# Substitutions in a minibinder designed against endoribonuclease YbeY

Target, endoribonuclease YbeY: MKINVEIIRTYQDWKNHKFINKLLVKKVACAILSRYKNFKGVARFELAILLTDNNEMLNLNSQFCGKGKATNVLSFPDIELDFRHLLEFTPNVGYMYLGDIAFGYEIIQSEAISQNKSFRDHFIHLLVHSILHLLGFDHQNDEEATIMENLEVEILKDFAIVSPY

Starting binder: MKSREEWEEEVKRIMKKFLEEEGVTEEELLVDMDEDERTELMQKLAEKYGPEAFLMFRYYVKKLRERRRRKE

Computed backbone of the complex, before any changes:
């Protein structure tokens, strides 16, 4: 499975976390995508990561979601997918763009501290969570939340991260 | 406050000018560039235009891919 990852860092504090690199993102994306046999024929996936700050997250959230607040993560899917019918989706054989994800440093750091988690474990959980959003998972009701959370827990085992739930 | 259409037109103008300055064709960007080359190019754009460069680059590439698919 070939996964191309583009990472842009626009806030210097992200450089303190060397574990955040293209290899990590590819590993997480592969762990998720490999669960669905219909994706195995895709020659190349692509996704893009913006590692930024509260100011840019506020701008993005206002511009694209109509919310005047910074947030921890924003996911921008390329294709509107239904997670209940992922196996029925026929991807382009040559190429599939998953979408874009933006991470805001300060809120993620604050959340990790307040939840008594390492920055690494919290970030990897948010990365798993955001890639699932690109695939159409959501948590608008208790059933959807349970399905998504159970999948996150299974994926996080590959990274030695205990259930955040 | 810019409309979506005004933003999209500005992005096209900026990206065309940027790629010309970098000596990069649209075919090179879509087909020939590897992952590291595109990341370096996106980083140069971000140095010039700030964090909005991320969305400008992704939007522009998406539109080029859509146009290319229609030609098949």
């Amino acid at each position: 499975m070939k996964i191309n990852v583009e990472i842009i860092r626009t806030y210097q504090d992200w450089k303190n976390h060397k574990f955040i690199n293209k290899l990590l993102v590819k590993k997480v994306a592969c762990a998720i995508l490999s669960r669905y046999k219909n994706f195995k024929g895709v020659a190349r996936f692509e996704l893009a990561i913006l590692l930024t700050d509260n100011n840019e997250m506020l701008n993005l959230n206002s511009q694209f979601c109509g919310k005047g607040k910074a947030t921890n993560v924003l996911s921008f899917p390329d294709i509107e997918l239904d997670f209940r019918h992922l196996l029925e989706f026929t991807p382009n054989v040559g190429y599939m763009y998953l979408g874009d994800i933006a991470f805001g440093y300060e809120i993620i750091q604050s959340e990790a501290i307040s939840q008594n988690k390492s920055f690494r474990d919290h970030f990897i959980h948010l990365l798993v969570h955001s890639i699932l959003h690109l695939l159409g998972f959501d948590h608008q009701n208790d059933e959807e939340a349970t399905i998504m959370e159970n999948l996150e827990v299974e994926i996080l085992k590959d990274f030695a991260i205990v259930s955040p739930y | 406050m810019k409309s979506r259409e005004e933003w999209e037109e500005e992005v096209k103008r900026i990206m065309k000018k940027f790629l010309e300055e970098e000596g990069v064709t649209e075919e090179e960007l879509l087909v020939d560039m590897d992952e590291d080359e595109r990341t370096e190019l996106m980083q140069k754009l971000a140095e010039k235009y700030g964090p909005e460069a991320f969305l400008m680059f992704r939007y522009y590439v998406k539109k080029l891919r859509e146009r290319r698919r229609r030609k098949e």

All structures and binding effects described here are computed and await experimental confirmation.

## 1. p.Asp36Gly/p.Ala46Arg/p.Phe54Asn

Binder Asp36 forms a salt bridge with target Lys22, binder Ala46 makes no steady contact, and binder Phe54 lies against target Ala48, Ile49, Leu50 and Asp100. With all three replaced, predicted affinity worsens. The mutant cannot be placed reliably, and the starting design remains the current lead. Losing a charge pair and a hydrophobic contact may both contribute.

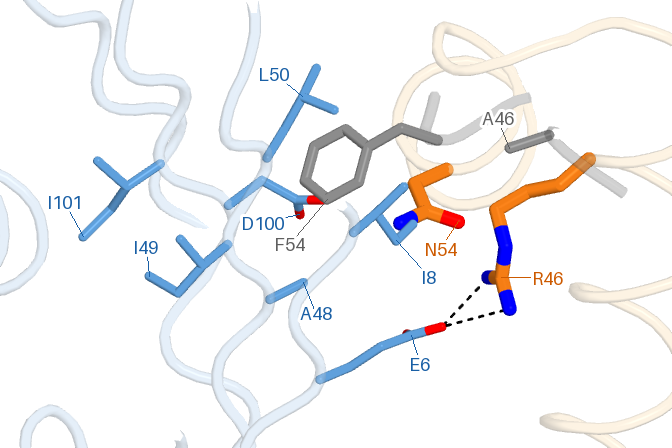
Binder p.Phe54Asn/p.Ala46Arg near target Ile8, Ala48 and Leu50, with old side chains gray, new ones orange and target residues blue. Dashes in these pictures mark polar contacts in a single prediction; the text follows the consensus of the predictions, so the two can differ.

## 2. p.Lys62Arg

Binder Lys62, in helix 4, pairs with target Asp78. Swapping in arginine is predicted to leave an about equally good binder, and the substitution is not kept. Retaining the positive charge may explain the tolerance, although the pose is uncertain.

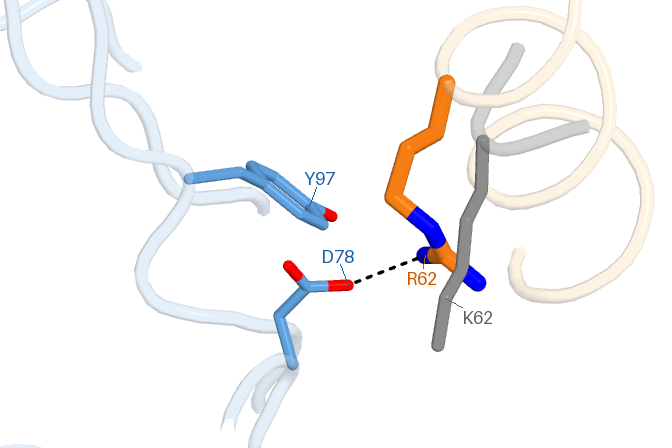
Binder p.Lys62Arg with target Asp78 and Tyr97.

## 3. p.Arg38Asn/p.Pro51Ser/p.Arg65Phe

Binder Arg38 forms salt bridges with target Glu6 and Glu46, close to the like-charged target Arg44. Binder Pro51 touches target Glu56, while binder Arg65 pairs with target Glu46 and hydrogen-bonds to target Tyr95. With these substitutions, predicted affinity decreases, so the current lead stands. No dependable pose emerges; removing both arginines from an acidic patch is one possible cause.

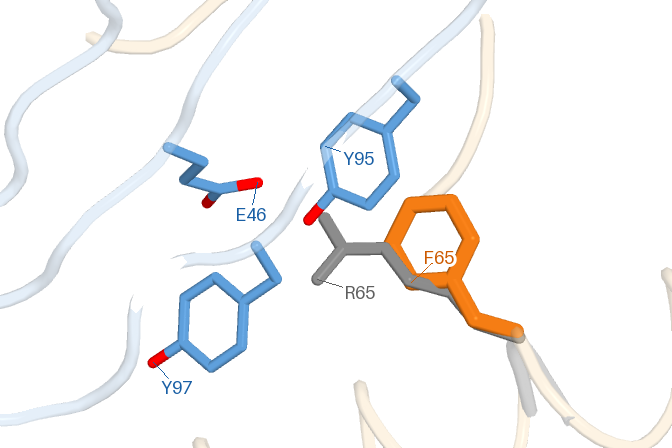
Binder p.Arg65Phe, laid onto the earlier design's pose, with target Glu46, Tyr95 and Tyr97.

## 4. p.Arg65Tyr

Here binder Arg65, the partner of target Glu46 and Tyr95, changes alone. Modelled affinity is roughly maintained, and the substitution is not adopted. The tyrosine rests against target Tyr95 without the salt bridge or hydrogen bond, suggesting that aromatic contact can compensate for them.

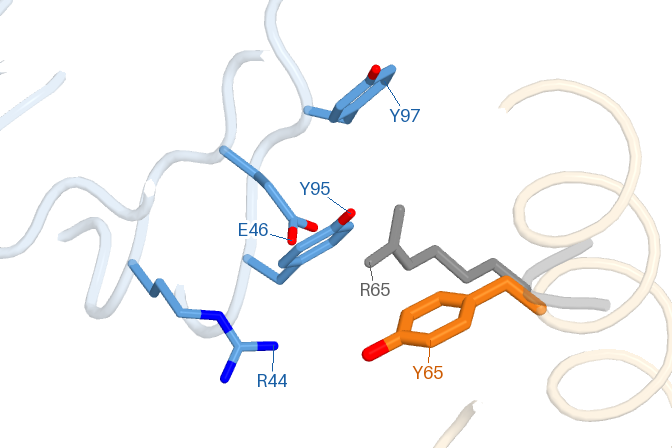
Binder p.Arg65Tyr with target Arg44, Glu46, Tyr95 and Tyr97.

## 5. p.Asp36Gln

Binder Asp36, in helix 3, supplies a negative charge to target Lys22. Swapping in glutamine is expected to give a weaker binder, and aspartate stays. The pose is unreliable, but a neutral amide cannot form a salt bridge, which probably accounts for the loss.

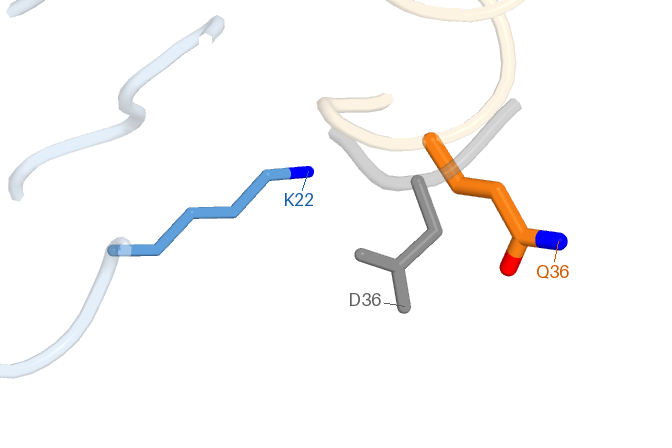
Binder p.Asp36Gln with target Lys22.

## 6. p.Asp36Arg

This substitution reverses the binder charge facing target Lys22. With arginine present, predicted affinity decreases, and the current lead is unchanged. The model finds no convincing placement; repulsion plausibly replaces the former attraction.

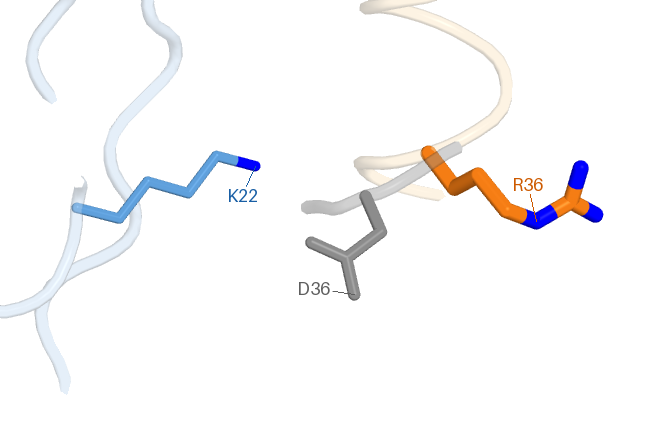
Binder p.Asp36Arg with target Lys22.

## 7. p.Phe54Ile

Binder Phe54, in helix 4, covers target strand residues Ala48, Ile49, Leu50 and Asp100. With isoleucine, computed affinity improves, and this mutant becomes the current lead. Binder Ile54 contacts target Ile8 instead. Binder Gln43 also reaches target Ile8 and hydrogen-bonds to the backbone of target Arg9, while binder Pro51 gains target Leu50. The smaller hydrophobic group may let neighboring residues settle closer.

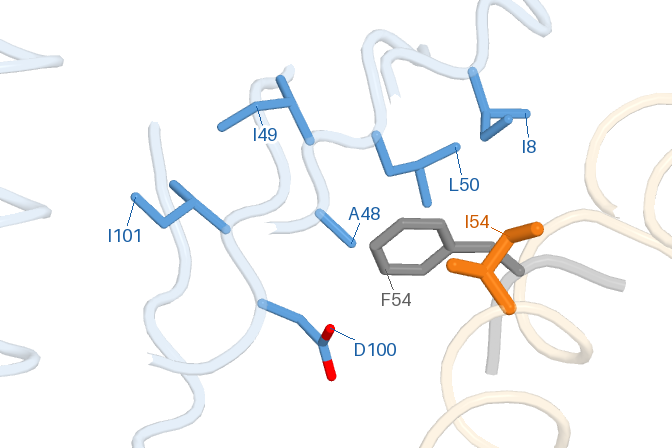
Binder p.Phe54Ile with target Ile8, Ala48, Ile49 and Leu50.

## 8. p.Thr39Ala/p.Met42Phe/p.Pro51Val

Binder Thr39 hydrogen-bonds to target Lys22, binder Met42 touches target Glu6 and Ile8, and binder Pro51 meets target Thr10, Leu50 and Glu56. Swapping in this trio is predicted to give a much weaker binder, and it is dropped. Without a trustworthy pose, a lost hydrogen bond, crowding and altered backbone geometry all remain possible causes.

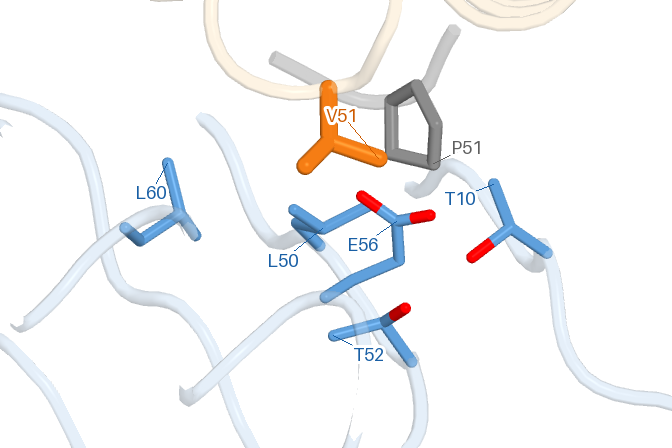
Binder p.Pro51Val with target Thr10, Leu50 and Glu56.

## 9. p.Arg38Leu/p.Ile54Phe/p.Leu55Phe

Binder Arg38 pairs with target Glu6, binder Ile54 touches target Ile8, and binder Leu55 meets target Phe64, Phe76 and Asp100. With these substitutions, predicted affinity increases, and all three enter the current lead.

Binder Leu38 still touches target Glu6, whose salt bridge now comes from binder Arg58. Binder Phe54 keeps target Ile8 and recovers its original partners, while binder Phe55 sits against target Leu50, Leu60 and Phe76. Binder Met1 and Trp7 lose target Gln63 and Phe64, respectively. Broader hydrophobic coverage probably outweighs these losses, though no substitution can be credited individually.

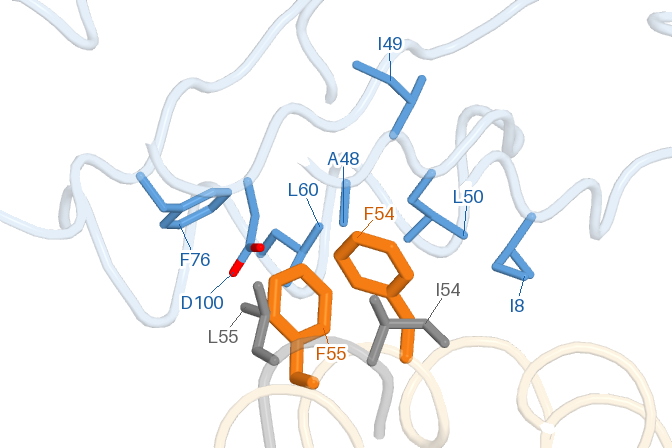
Binder p.Leu55Phe/p.Ile54Phe with target Ile8, Leu50, Leu60 and Phe76.

## 10. p.Met42Ala

Binder Met42, in helix 3, lies across target Glu6 and Ile8. With alanine, modelled affinity improves greatly, making this the current lead. Binder Ala42 touches only target Ile8. Binder Trp7 regains target Phe64 and binder Lys2 forms a backbone hydrogen bond with target Gln63, although binder Phe54 and Arg58 lose target Asp100. A very small side chain probably lets the helix seat better against the target strand.

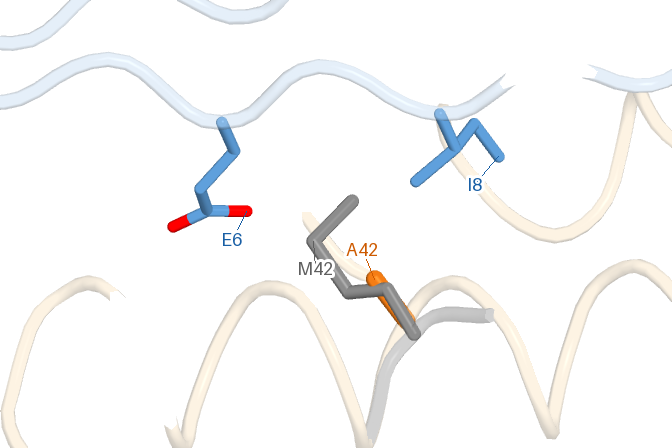
Binder p.Met42Ala with target Glu6 and Ile8.

## 11. p.Ala42Val/p.Glu52Leu/p.Phe57Tyr

Binder Ala42 touches target Ile8, and binder Phe57 grazes target Glu6. Binder Glu52 contacts target Leu60 and hydrogen-bonds to target Asn59 and, through backbone, to the like-charged target Glu56. Swapping in all three is expected to weaken binding severely, so none is retained. The pose is uncertain; added bulk at binder position 42 or lost polar contacts could be responsible.

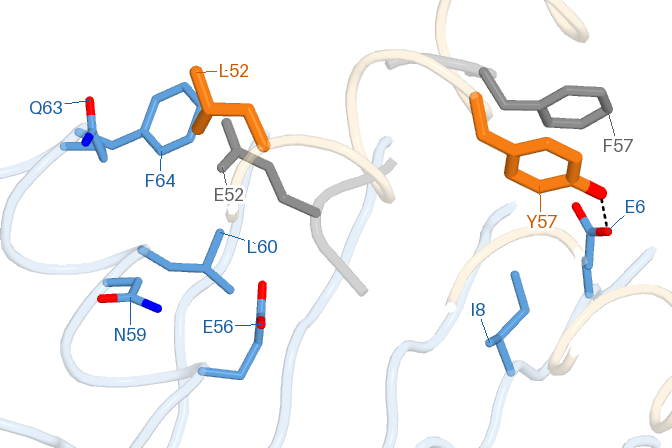
Binder p.Glu52Leu/p.Phe57Tyr with target Glu6, Glu56, Asn59 and Leu60.

## 12. p.Ala42Asn

Binder Ala42, beside target Ile8, now changes alone. With asparagine, predicted affinity decreases sharply, and alanine stays. Binder Asn42 keeps target Ile8 and adds a hydrogen bond to target Glu6, but the backbone hydrogen bonds linking binder Lys2 to target Gln63 and binder Glu52 to target Glu56 disappear. As with methionine, a larger side chain appears to disturb the overall fit.

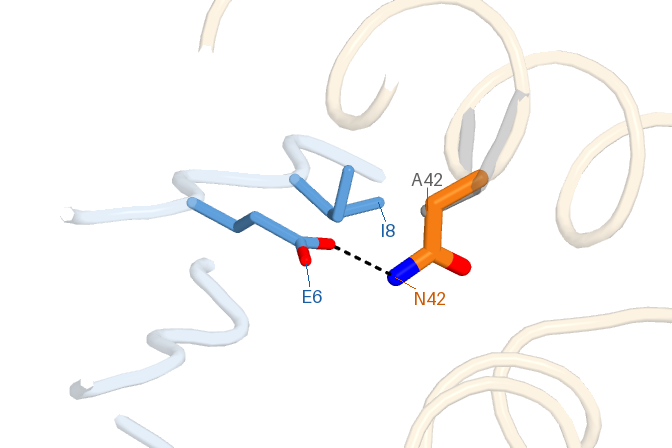
Binder p.Ala42Asn with target Glu6 and Ile8.

## 13. p.Trp7Lys/p.Ala46Met/p.Lys62Ile

Binder Trp7 rests on target Phe64, binder Ala46 brushes target Ile8 and Thr10, and binder Lys62 pairs with target Asp78. Computed affinity worsens greatly, and the current lead is retained. The mutant has no reliable placement, but sacrificing both an aromatic contact and a salt bridge is a plausible explanation.

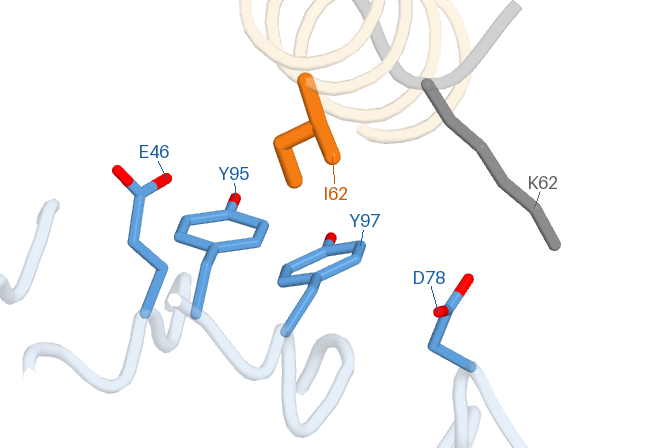
Binder p.Lys62Ile with target Glu46, Asp78, Tyr95 and Tyr97.

## 14. p.Val11Ala/p.Leu30Ile/p.Val61Ile

These binder residues, in helices 1, 2 and 4, have no steady target partners. Swapping in the three substitutions is predicted to give a stronger binder, which becomes the current lead. The new residues likewise make no steady contact, and the only gain is binder Leu38 against target Glu6. Contacts alone hardly explain the result; internal packing may have shifted.

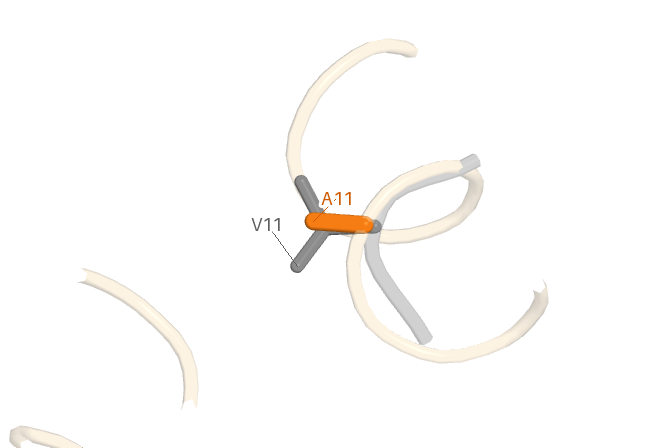
Binder p.Val11Ala, with no target residue close enough to be drawn.

## 15. p.Asp36Pro

Binder Asp36 still forms its salt bridge with target Lys22. With proline, predicted affinity decreases steeply, and the substitution is discarded. The pose is unresolved, but proline removes the charge and may also distort helix 3.

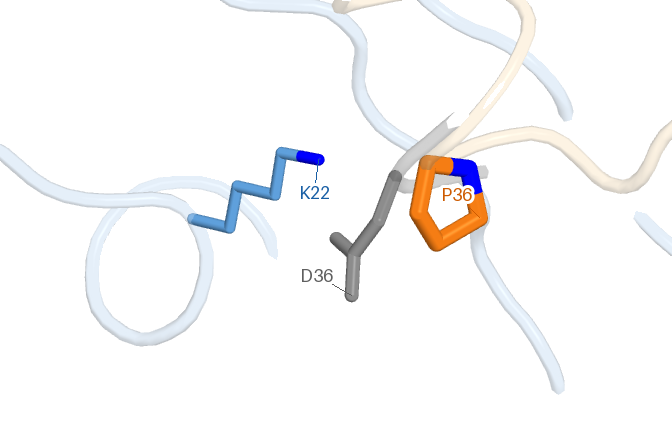
Binder p.Asp36Pro, laid onto the earlier design's pose, with target Lys22.

## 16. p.Asp36Tyr/p.Phe54Asn/p.Phe55Ile

Binder Asp36 pairs with target Lys22. Binder Phe54 covers target Glu6, Ile8, Ala48, Ile49 and Leu50, and binder Phe55 covers target Leu50, Leu60, Phe76, Asp100 and Ala102. Modelled affinity worsens greatly, leaving the current lead in place. No credible pose is found, probably reflecting the combined loss of the salt bridge and both rings.

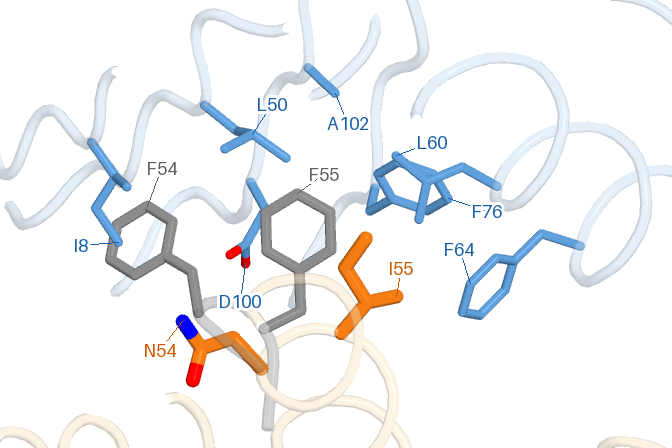
Binder p.Phe55Ile/p.Phe54Asn with target Ile8, Leu50, Leu60 and Phe76.

## 17. p.Arg58Tyr

Binder Arg58 forms salt bridges with target Glu6 and Glu46, hydrogen-bonds to target Tyr97 and touches target Ala48. Swapping in tyrosine is expected to leave a much weaker binder, so arginine stays. The placement is uncertain, but a neutral ring is unlikely to satisfy the two carboxylates.

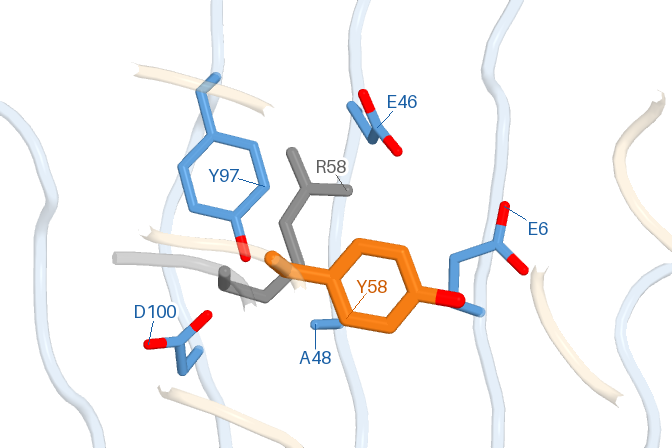
Binder p.Arg58Tyr with target Glu6, Glu46, Ala48 and Tyr97.

## Final design and target preferences

The best design is mutant 14, with a confidently modelled interface and far better predicted binding than the start. It carries p.Val11Ala/p.Leu30Ile/p.Arg38Leu/p.Met42Ala/p.Leu55Phe/p.Val61Ile; binder position 54 is back to phenylalanine.

Final binder: MKSREEWEEEAKRIMKKFLEEEGVTEEELIVDMDEDELTELAQKLAEKYGPEAFFMFRYYIKKLRERRRRKE

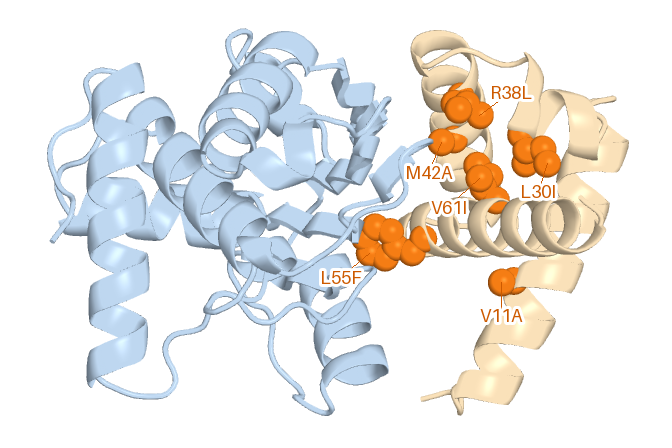
The final complex, with the target pale blue, the binder pale orange and side chains differing from the start as orange spheres.

The predictions favor hydrophobic side chains at binder positions 54 and 55, covering target Ile8, Leu50, Leu60 and Phe76. Paired phenylalanines serve well, although isoleucine at 54 is preferred in the starting background. They also favor aspartate at binder 36 for target Lys22, arginine at binder 58 for target Glu6 and Glu46, and alanine at binder 42 beside target Ile8.

Binder 62, facing target Asp78, accepts lysine or arginine, and binder 65, facing target Tyr95, accepts arginine or tyrosine. Binder Trp7, Glu35, Thr39, Gln43, Pro51 and Glu52 add further contacts whose individual value is untested.

The predictions argue against removing the charge at binder 36 or 58 and against enlarging binder 42, even to gain a hydrogen bond. Asparagine at binder 54 also looks unfavorable, though it appears only in combined mutants.